# Mutating a nanobody against a Hyalangium minutum DUF5666 protein

The target is a DUF5666 domain-containing protein from Hyalangium minutum.

Target sequence: MGPGSVVRQSAPNTEVFQGTLRALEGDRMRMVDANGYVYEFGVGQQTRIMGPEGESVSPQSLREGMPVRIVTQPGGTENEVVTLQAFNPVSASSQ

Starting nanobody, numbered sequentially along the chain: DVQLVESGGGLVHPGGSLRLSCAASGRTFSIHAMGWFRQAPGKDREFVAAIRWRGSIKYYADSVQGRFTISRDNDKNSVYLQMNSLKPEDTAVYYCAAKVPANNRLPESEYNYWGRGTQVTVSS

Predicted complex (target, then binder):
Amino acid sequence: MGPGSVVRQSAPNTEVFQGTLRALEGDRMRMVDANGYVYEFGVGQQTRIMGPEGESVSPQSLREGMPVRIVTQPGGTENEVVTLQAFNPVSASSQ
Amino acid sequence: DVQLVESGGGLVHPGGSLRLSCAASGRTFSIHAMGWFRQAPGKDREFVAAIRWRGSIKYYADSVQGRFTISRDNDKNSVYLQMNSLKPEDTAVYYCAAKVPANNRLPESEYNYWGRGTQVTVSS
């Protein structure tokens, strides 16, 4: 193995969560799933925050009530979220 | 082959606090999540809170979010439920539960190991 050889990675070992955004404050986020459970995740500087088309968006563009899809990495730390994708709300109150 | 023992229940006034503990033994390396359910007289058992056995993802029922905090101590194979701002509606038998899945696909998989429960009574 020479310089530049690829180290094998655990590519498919992620978990996916879906719900509605309740809060994103500093290094924490909360989400409510379809059963009404509130999830609390750690988020960090490396967390990729995306809009409906997968485009990078600022955290300030996210609002409570947006549908979200959360991808986490296994064996993580307090900042386990790899990606947070937010979608347009299903309700007519998006203005 | 996982055994769960709860402790810390009791009688407390409204607005008070109580800390429940649950110690796990047996095949604890197979646990994917641990948590708490409760059952009041005449009601169905309901989910309260849970924590992943690895990482720090926590789950709460909406009715307790902000008042209850779940935590884990790896050295003691234990989980704890800190209950603050207690209300009479929190009166129930609290059960520790563990998720030890045969099929590790979803976080909503069945909790299949249960403790005997500990009574919490919130009364003036």
């Amino acid at each position: 193995m020479g310089p530049g050889s690829v180290v094998r990675q655990s590519a498919p070992n992620t978990e996916v969560f879906q719900g509605t955004l309740r809060a994103l404050e500093g290094d924490r986020m909360r989400m409510v799933d379809a059963n009404g459970y509130v999830y609390e995740f750690g988020v960090g500087q490396q967390t990729r925050i995306m809009g409906p088309e997968g485009e990078s968006v600022s955290p300030q563009s996210l609002r409570e009530g947006m549908p979200v899809r959360i991808v986490t990495q296994p064996g993580g730390t307090e900042n386990e979220v790899v990606t947070l994708q937010a979608f347009n709300p299903v309700s007519a109150s998006s203005q | 082959d996982v055994q769960l023992v709860e402790s810390g229940g009791g009688l407390v006034h409204p607005g008070g606090s109580l800390r429940l503990s649950c110690a796990a033994s047996g095949r604890t390396f197979s646990i994917h999540a641990m948590g708490w359910f409760r059952q009041a007289p005449g009601k169905d058992r309901e989910f309260v809170a849970a924590i992943r056995w690895r990482g720090s993802i926590k789950y709460y029922a909406d009715s307790v979010q902000g008042r209850f905090t779940i935590s884990r101590d790896n050295d003691k194979n234990s989980v704890y439920l800190q209950m603050n701002s207690l209300k009479p509606e929190d009166t129930a038998v609290y059960y520790c539960a563990a998720k030890v899945p045969a099929n590790n696909r979803l976080p909503e998989s069945e909790y299949n190991y249960w403790g005997r429960g500990t009574q919490v009574t919130v009364s003036s």

Every structure described here, and every gain, loss or lack of change, is computed rather than measured.

## Step 1: S56E

What happens when S56E puts an acid into the binder's CDR2 loop, where Ser56 makes a backbone hydrogen bond to the target's Glu80?

The mutation is predicted to weaken binding, so the starting design remains the parent, the best design so far. The variant cannot be placed reliably on the target, but repulsion from the target's Glu78 and Glu80 is a plausible cause.

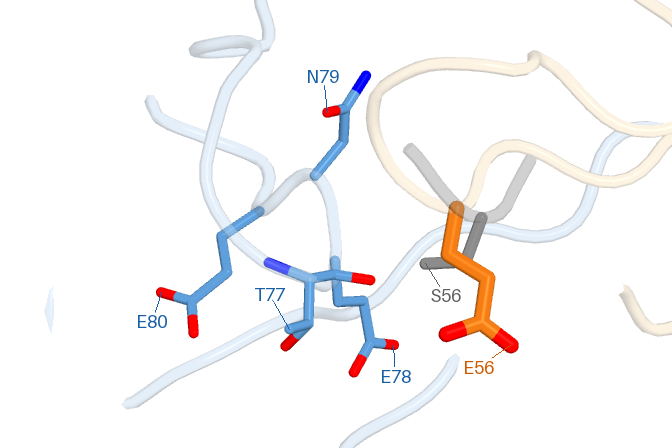
S56E beside target Thr77, Glu78, Asn79 and Glu80, with the old side chain gray, the new one orange and target residues blue. Dashes in these pictures mark polar contacts in a single prediction; the text follows the consensus of the predictions, so the two can differ.

## Step 2: R52D

Arg52, also in CDR2, forms a salt bridge with the target's Glu15. What does reversing its charge with R52D do?

The variant ranks lower and is set aside. Its contacts are uncertain, though aspartate would presumably turn an attraction to Glu15 into a repulsion.

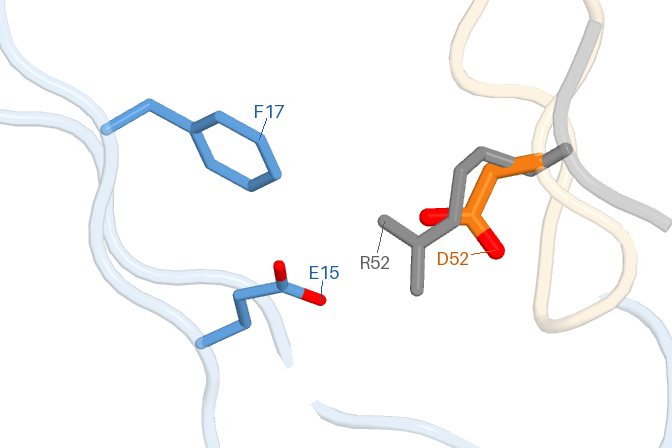
R52D with target Glu15 and Phe17.

## Step 3: I57F

The binder's Ile57, in CDR2, nestles against target Phe17, Phe41, Thr72 and Glu80. How does this partly aromatic patch respond when I57F offers it another ring?

The modelled interface deteriorates, and isoleucine stays. No dependable arrangement emerges for the variant. Phenylalanine is hydrophobic too, but its larger, flat ring may not fit the space that a branched side chain fills.

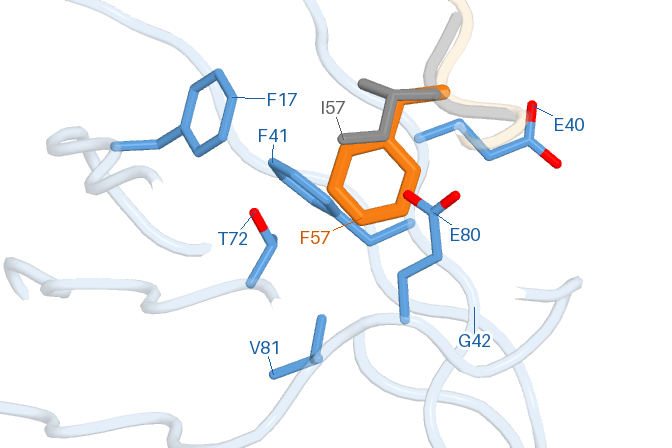
I57F laid onto the parent's pose, among target residues including Phe17, Phe41, Thr72 and Glu80.

## Step 4: I57N

What if I57N presents the same target patch with a polar side chain close to isoleucine's size?

This is a poorer predicted binder, and it is dropped. Where it sits is unclear. An amide beside the target's Phe17 and Phe41 would probably give up hydrogen bonds to water without finding replacements.

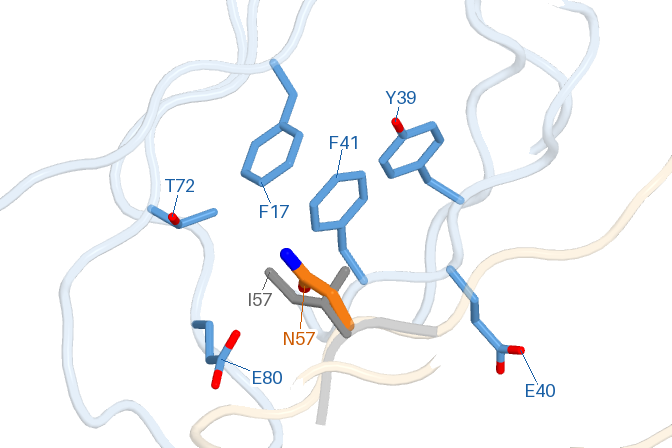
I57N overlaid on the parent's pose, near target Phe17, Tyr39, Phe41 and Thr72.

## Step 5: R52K and K58S

In CDR2, Arg52 pairs with target Glu15, while Lys58 bonds backbone to backbone with target Glu40. What follows when R52K keeps one positive charge and K58S removes the other?

Together they are predicted to weaken binding, and neither is kept. The new geometry is unresolved. Lysine may lack arginine's reach, or serine may forfeit an attraction to Glu40, but this step cannot separate the two.

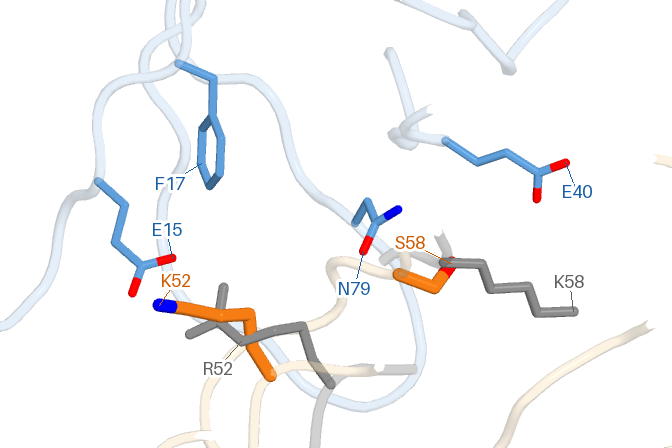
R52K and K58S with target Glu15, Phe17, Glu40 and Asn79.

## Step 6: R52S

How does a small, neutral residue fare when R52S replaces the binder's salt-bridge partner for target Glu15?

It ranks below the parent, which keeps Arg52. There is no trustworthy model of the new contacts. Since serine introduces no repulsion, losing arginine seems costly in itself, a reading that also fits the aspartate and lysine variants.

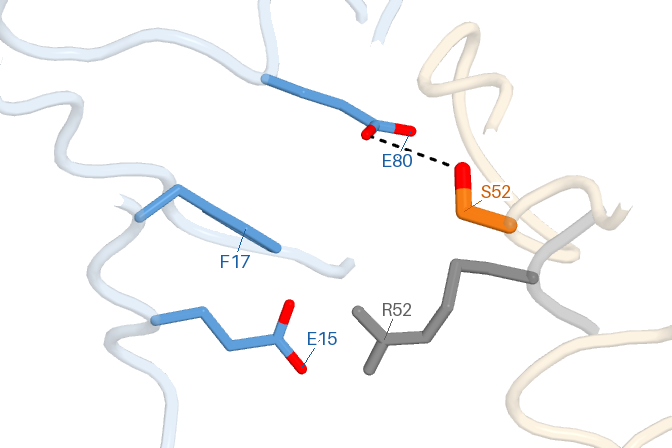
R52S with target Glu15, Phe17 and Glu80.

## Step 7: E108Q

Glu108 lies in the binder's CDR3 and has no lasting contact with the target. Does neutralizing it with E108Q matter?

Predicted binding is essentially unchanged, and the parent stays. Gln108 finds no regular partner either, so this charge probably lies too far from the target to count.

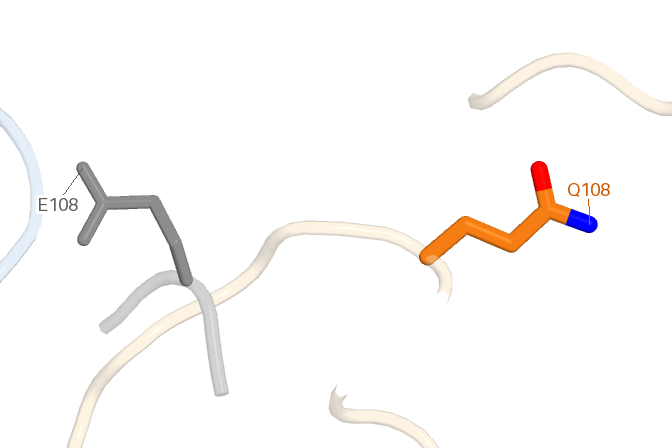
E108Q, with the parent laid onto the new pose and no target residue near enough to draw.

## Step 8: I57F and P107I

The binder's Ile57 rests on the patch around target Phe17 and Phe41, whereas Pro107 in CDR3 has no consistent contact. What comes of combining I57F with P107I?

The double mutant is a poorer predicted binder and is discarded. Its placement is uncertain. I57F ranks lower by itself and could account for the result, leaving the effect of P107I unknown.

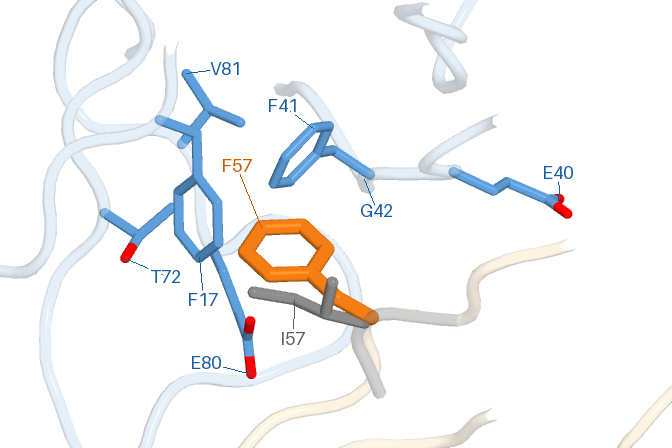
I57F laid onto the parent's pose, near target Phe17, Phe41, Thr72 and Glu80.

## Step 9: I57T

Threonine branches at the same carbon as isoleucine. How does I57T do in the binder position that meets target Phe17, Phe41, Thr72 and Glu80?

The modelled interface deteriorates, so Ile57 is retained. The variant settles into no clear position. Branching alone seems insufficient, perhaps because threonine is shorter and brings a hydroxyl to a largely nonpolar patch.

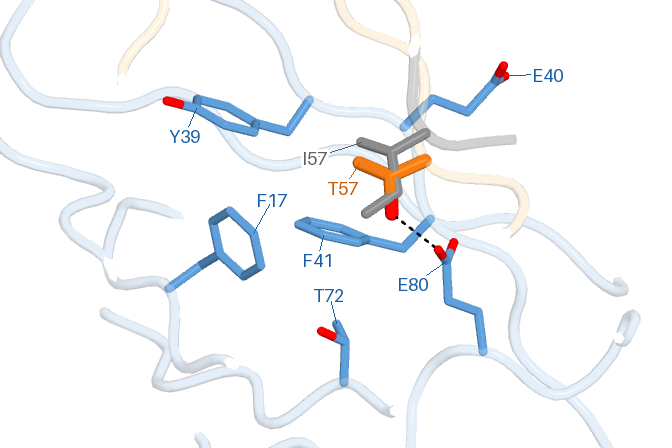
I57T among target residues including Phe17, Phe41, Thr72 and Glu80.

## Step 10: R54H and I57V

Arg54 in CDR2 only grazes target Glu80, while the binder's Ile57 lies against the aromatic patch. What happens when R54H installs a mostly neutral ring and I57V trims away one carbon?

The pair ranks lower and is not carried forward. Its contacts cannot be read with confidence. Valine may underfill the patch, or histidine may sacrifice a useful charge, but neither is tested alone.

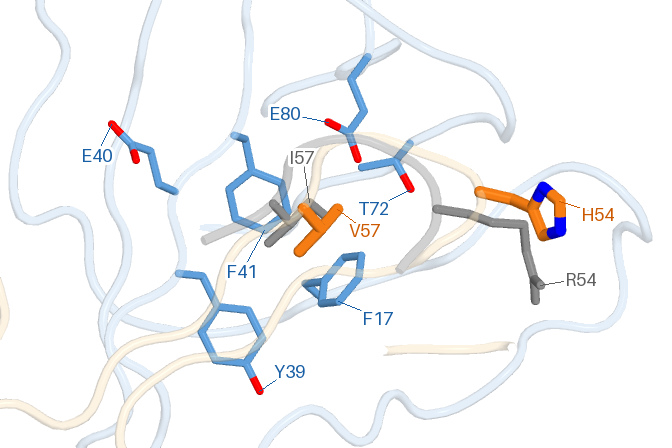
R54H and I57V near target Phe17, Phe41, Thr72 and Glu80.

## Step 11: R54K

What if R54K alone replaces the binder arginine that brushes target Glu80, keeping the charge on a slimmer side chain?

The mutation is predicted to strengthen binding, and this design becomes the parent. Lys54 makes only glancing contact with target Gly75. Lysine may be easier to accommodate at the rim, but such faint contacts do not explain the gain.

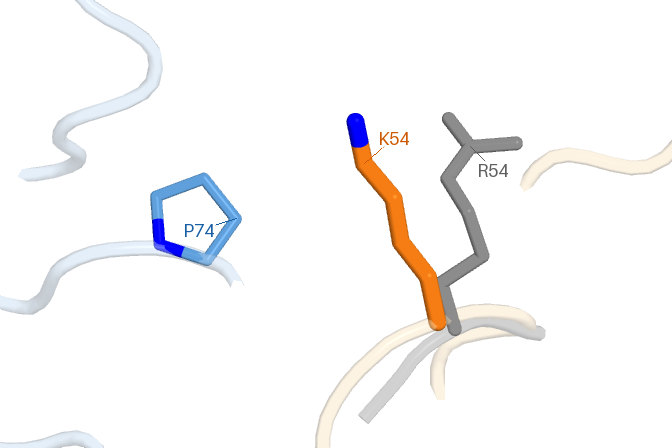
R54K with target Pro74.

## Step 12: S56R

In this parent, the binder's Ser56 hydrogen-bonds to target Glu80. What does S56R do by bringing a long, positive side chain to that acidic loop?

The variant ranks about level, so serine stays. Arg56 leans on target Glu78 and binder Lys54 gains a salt bridge with target Glu15, while the Glu80 bond disappears along with binder Gln65's packing against target Arg30. The gains and losses may simply cancel.

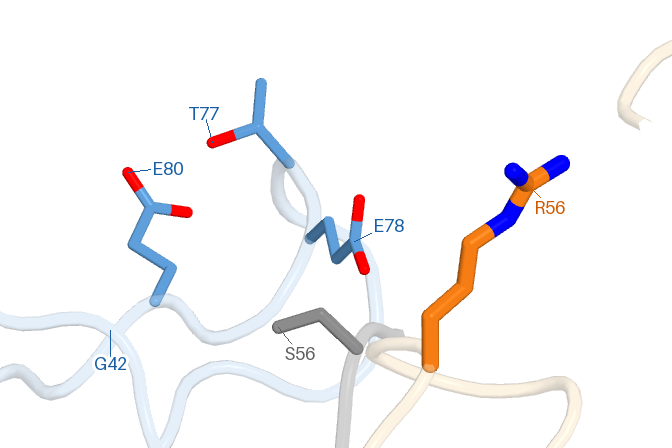
S56R with target Gly42, Thr77, Glu78 and Glu80.

## Step 13: V100L and P107G

Neither Val100 nor Pro107, both in CDR3, keeps in contact with the target. What follows when V100L lengthens one and P107G frees the backbone of the other?

The modelled interface improves, and both mutations pass into the new parent. Leu100 still has no stable contact, and Gly107 just brushes target Tyr37. Elsewhere, binder Asn104 now packs against target Phe17, binder Leu106 meets target Tyr37, and binder Ile57 gains a backbone hydrogen bond to target Glu80. Binder Gln65 loses its packing against target Arg30.

Removing proline's constraint may let CDR3 settle against the target's aromatic residues, although Leu100 could also reshape the loop. The credit belongs to the pair.

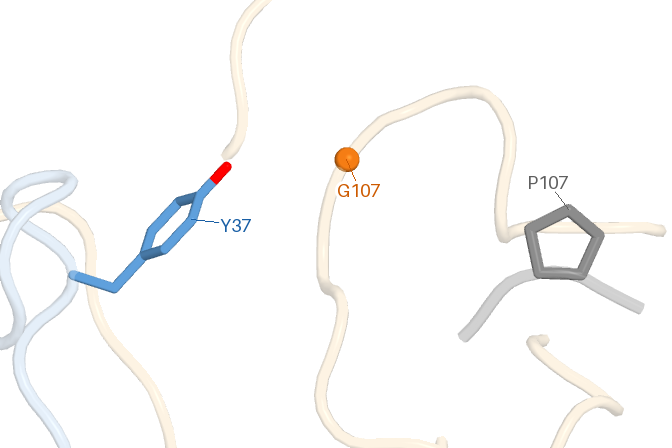
P107G beside target Tyr37, with the previous binder laid onto the new pose.

## Step 14: I57T and K58R

The binder's Ile57 now touches target Phe17 and Phe41 and has a backbone hydrogen bond to Glu80. Its neighbour Lys58 lies against target Glu40, their backbones hydrogen-bonded. How do I57T and K58R fare together?

This is a far poorer predicted binder, and the parent stands. No reliable complex emerges. Threonine probably weakens the hydrophobic packing, as inferred in step 9, but the parent has since changed, so the larger drop cannot be assigned to K58R.

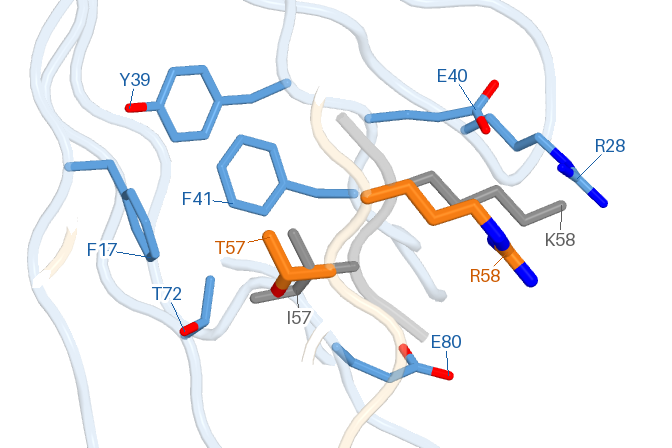
I57T and K58R near target Phe17, Arg28, Glu40, Phe41 and Glu80.

## Step 15: S56G

The binder's Ser56 currently hydrogen-bonds to target Glu80 and to the backbone of target Thr77. What happens when S56G removes its side chain?

Binding is predicted to weaken, and serine is kept. Gly56 only skims Thr77. Binder Gly55 gains a backbone-to-backbone bond with target Asn79, but binder Ile57 loses its bond to target Glu80, and binder Lys58 and Asn104 stop packing against target Glu40 and Phe17, respectively. Losing the hydroxyl while gaining flexibility may shift CDR2 and disturb its surroundings.

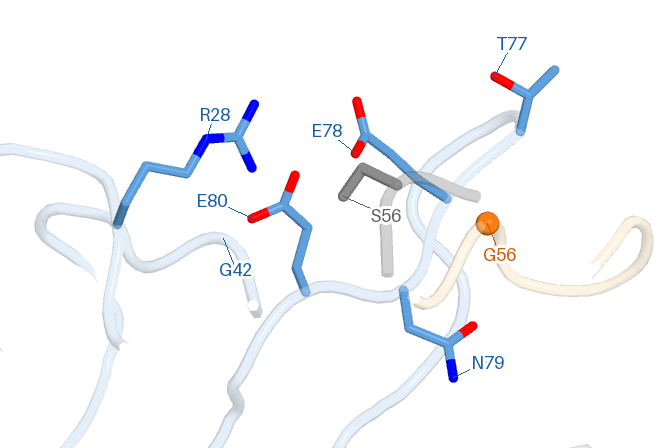
S56G near target Thr77, Glu78, Asn79 and Glu80.

## Step 16: F29S

Phe29 sits in the binder's CDR1 without any persistent target contact. What does F29S do by exchanging its ring for a small polar group?

The variant ranks higher and becomes the parent. Ser29 does not engage the target either, so the contacts offer no explanation. An indirect effect on the binder's loops is possible.

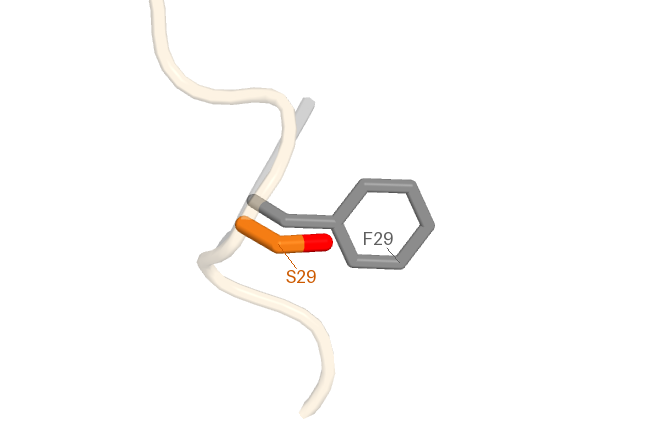
F29S, with no target residue close enough to draw.

## Step 17: S56I

Here the binder's Ser56 rests against target Glu78, hydrogen-bonds to that residue's backbone, and has a backbone hydrogen bond to target Glu80. How does the hydrophobic replacement S56I compare?

The modelled interface deteriorates, and the mutation is dropped. Ile56 packs against target Gly42 and Glu78 and keeps the Glu80 bond, while binder Ile57 gains packing against Glu80. The bond to Glu78's backbone is gone, however, and extra nonpolar contact apparently does not repay that loss beside a polar loop.

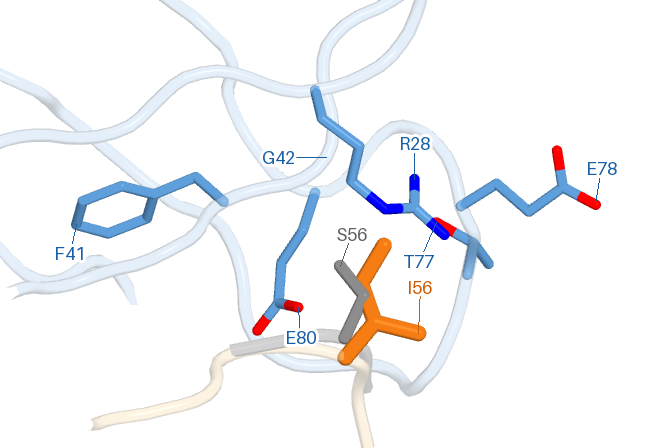
S56I near target Gly42, Thr77, Glu78 and Glu80.

## The final design

The best design carries F29S, R54K, V100L and P107G. It ranks far higher than the start, and its interface is predicted with confidence.

Final sequence: DVQLVESGGGLVHPGGSLRLSCAASGRTSSIHAMGWFRQAPGKDREFVAAIRWKGSIKYYADSVQGRFTISRDNDKNSVYLQMNSLKPEDTAVYYCAAKLPANNRLGESEYNYWGRGTQVTVSS

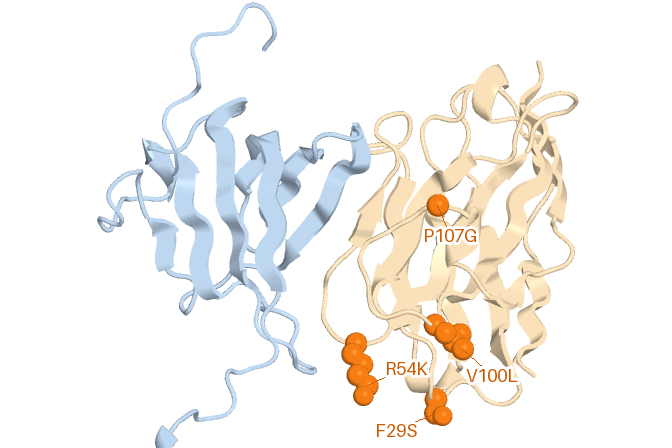
The whole final complex, with the target pale blue, the binder pale orange and side chains that differ from the start as orange spheres.

## What does this target want from a binder?

The predictions favor a binder that lays CDR2 and the adjoining framework along a target strand, pairing the backbones of binder Lys58 and Tyr60 with target Glu40 and Val38. Around these, binder Phe47 and Tyr59 meet target Tyr37 and Tyr39, binder Asp62 forms a salt bridge with target Arg22, and binder Gln65 hydrogen-bonds to target Arg30. Of these binder positions, only Lys58 is varied, and never alone. Its side chain lies against target Glu40 but also near the like charge of target Arg28.

The clearest predicted preferences are in CDR2: arginine at 52 for target Glu15, isoleucine at 57 for target Phe17 and Phe41, and serine at 56 to hydrogen-bond with the acidic target loop, though arginine does about as well there. The predictions disfavor aspartate or serine at 52, phenylalanine or polar residues at 57, and glutamate, glycine or isoleucine at 56.

Beyond that core, they favor a binder with Lys54, Ser29, and Leu100 together with Gly107. In the final model, binder Asn104 reaches target Glu15 and Phe17, and binder Leu106 rests on target Tyr37. Every predicted gain here comes from keeping the central side chains and changing residues that have little or no direct contact with the target.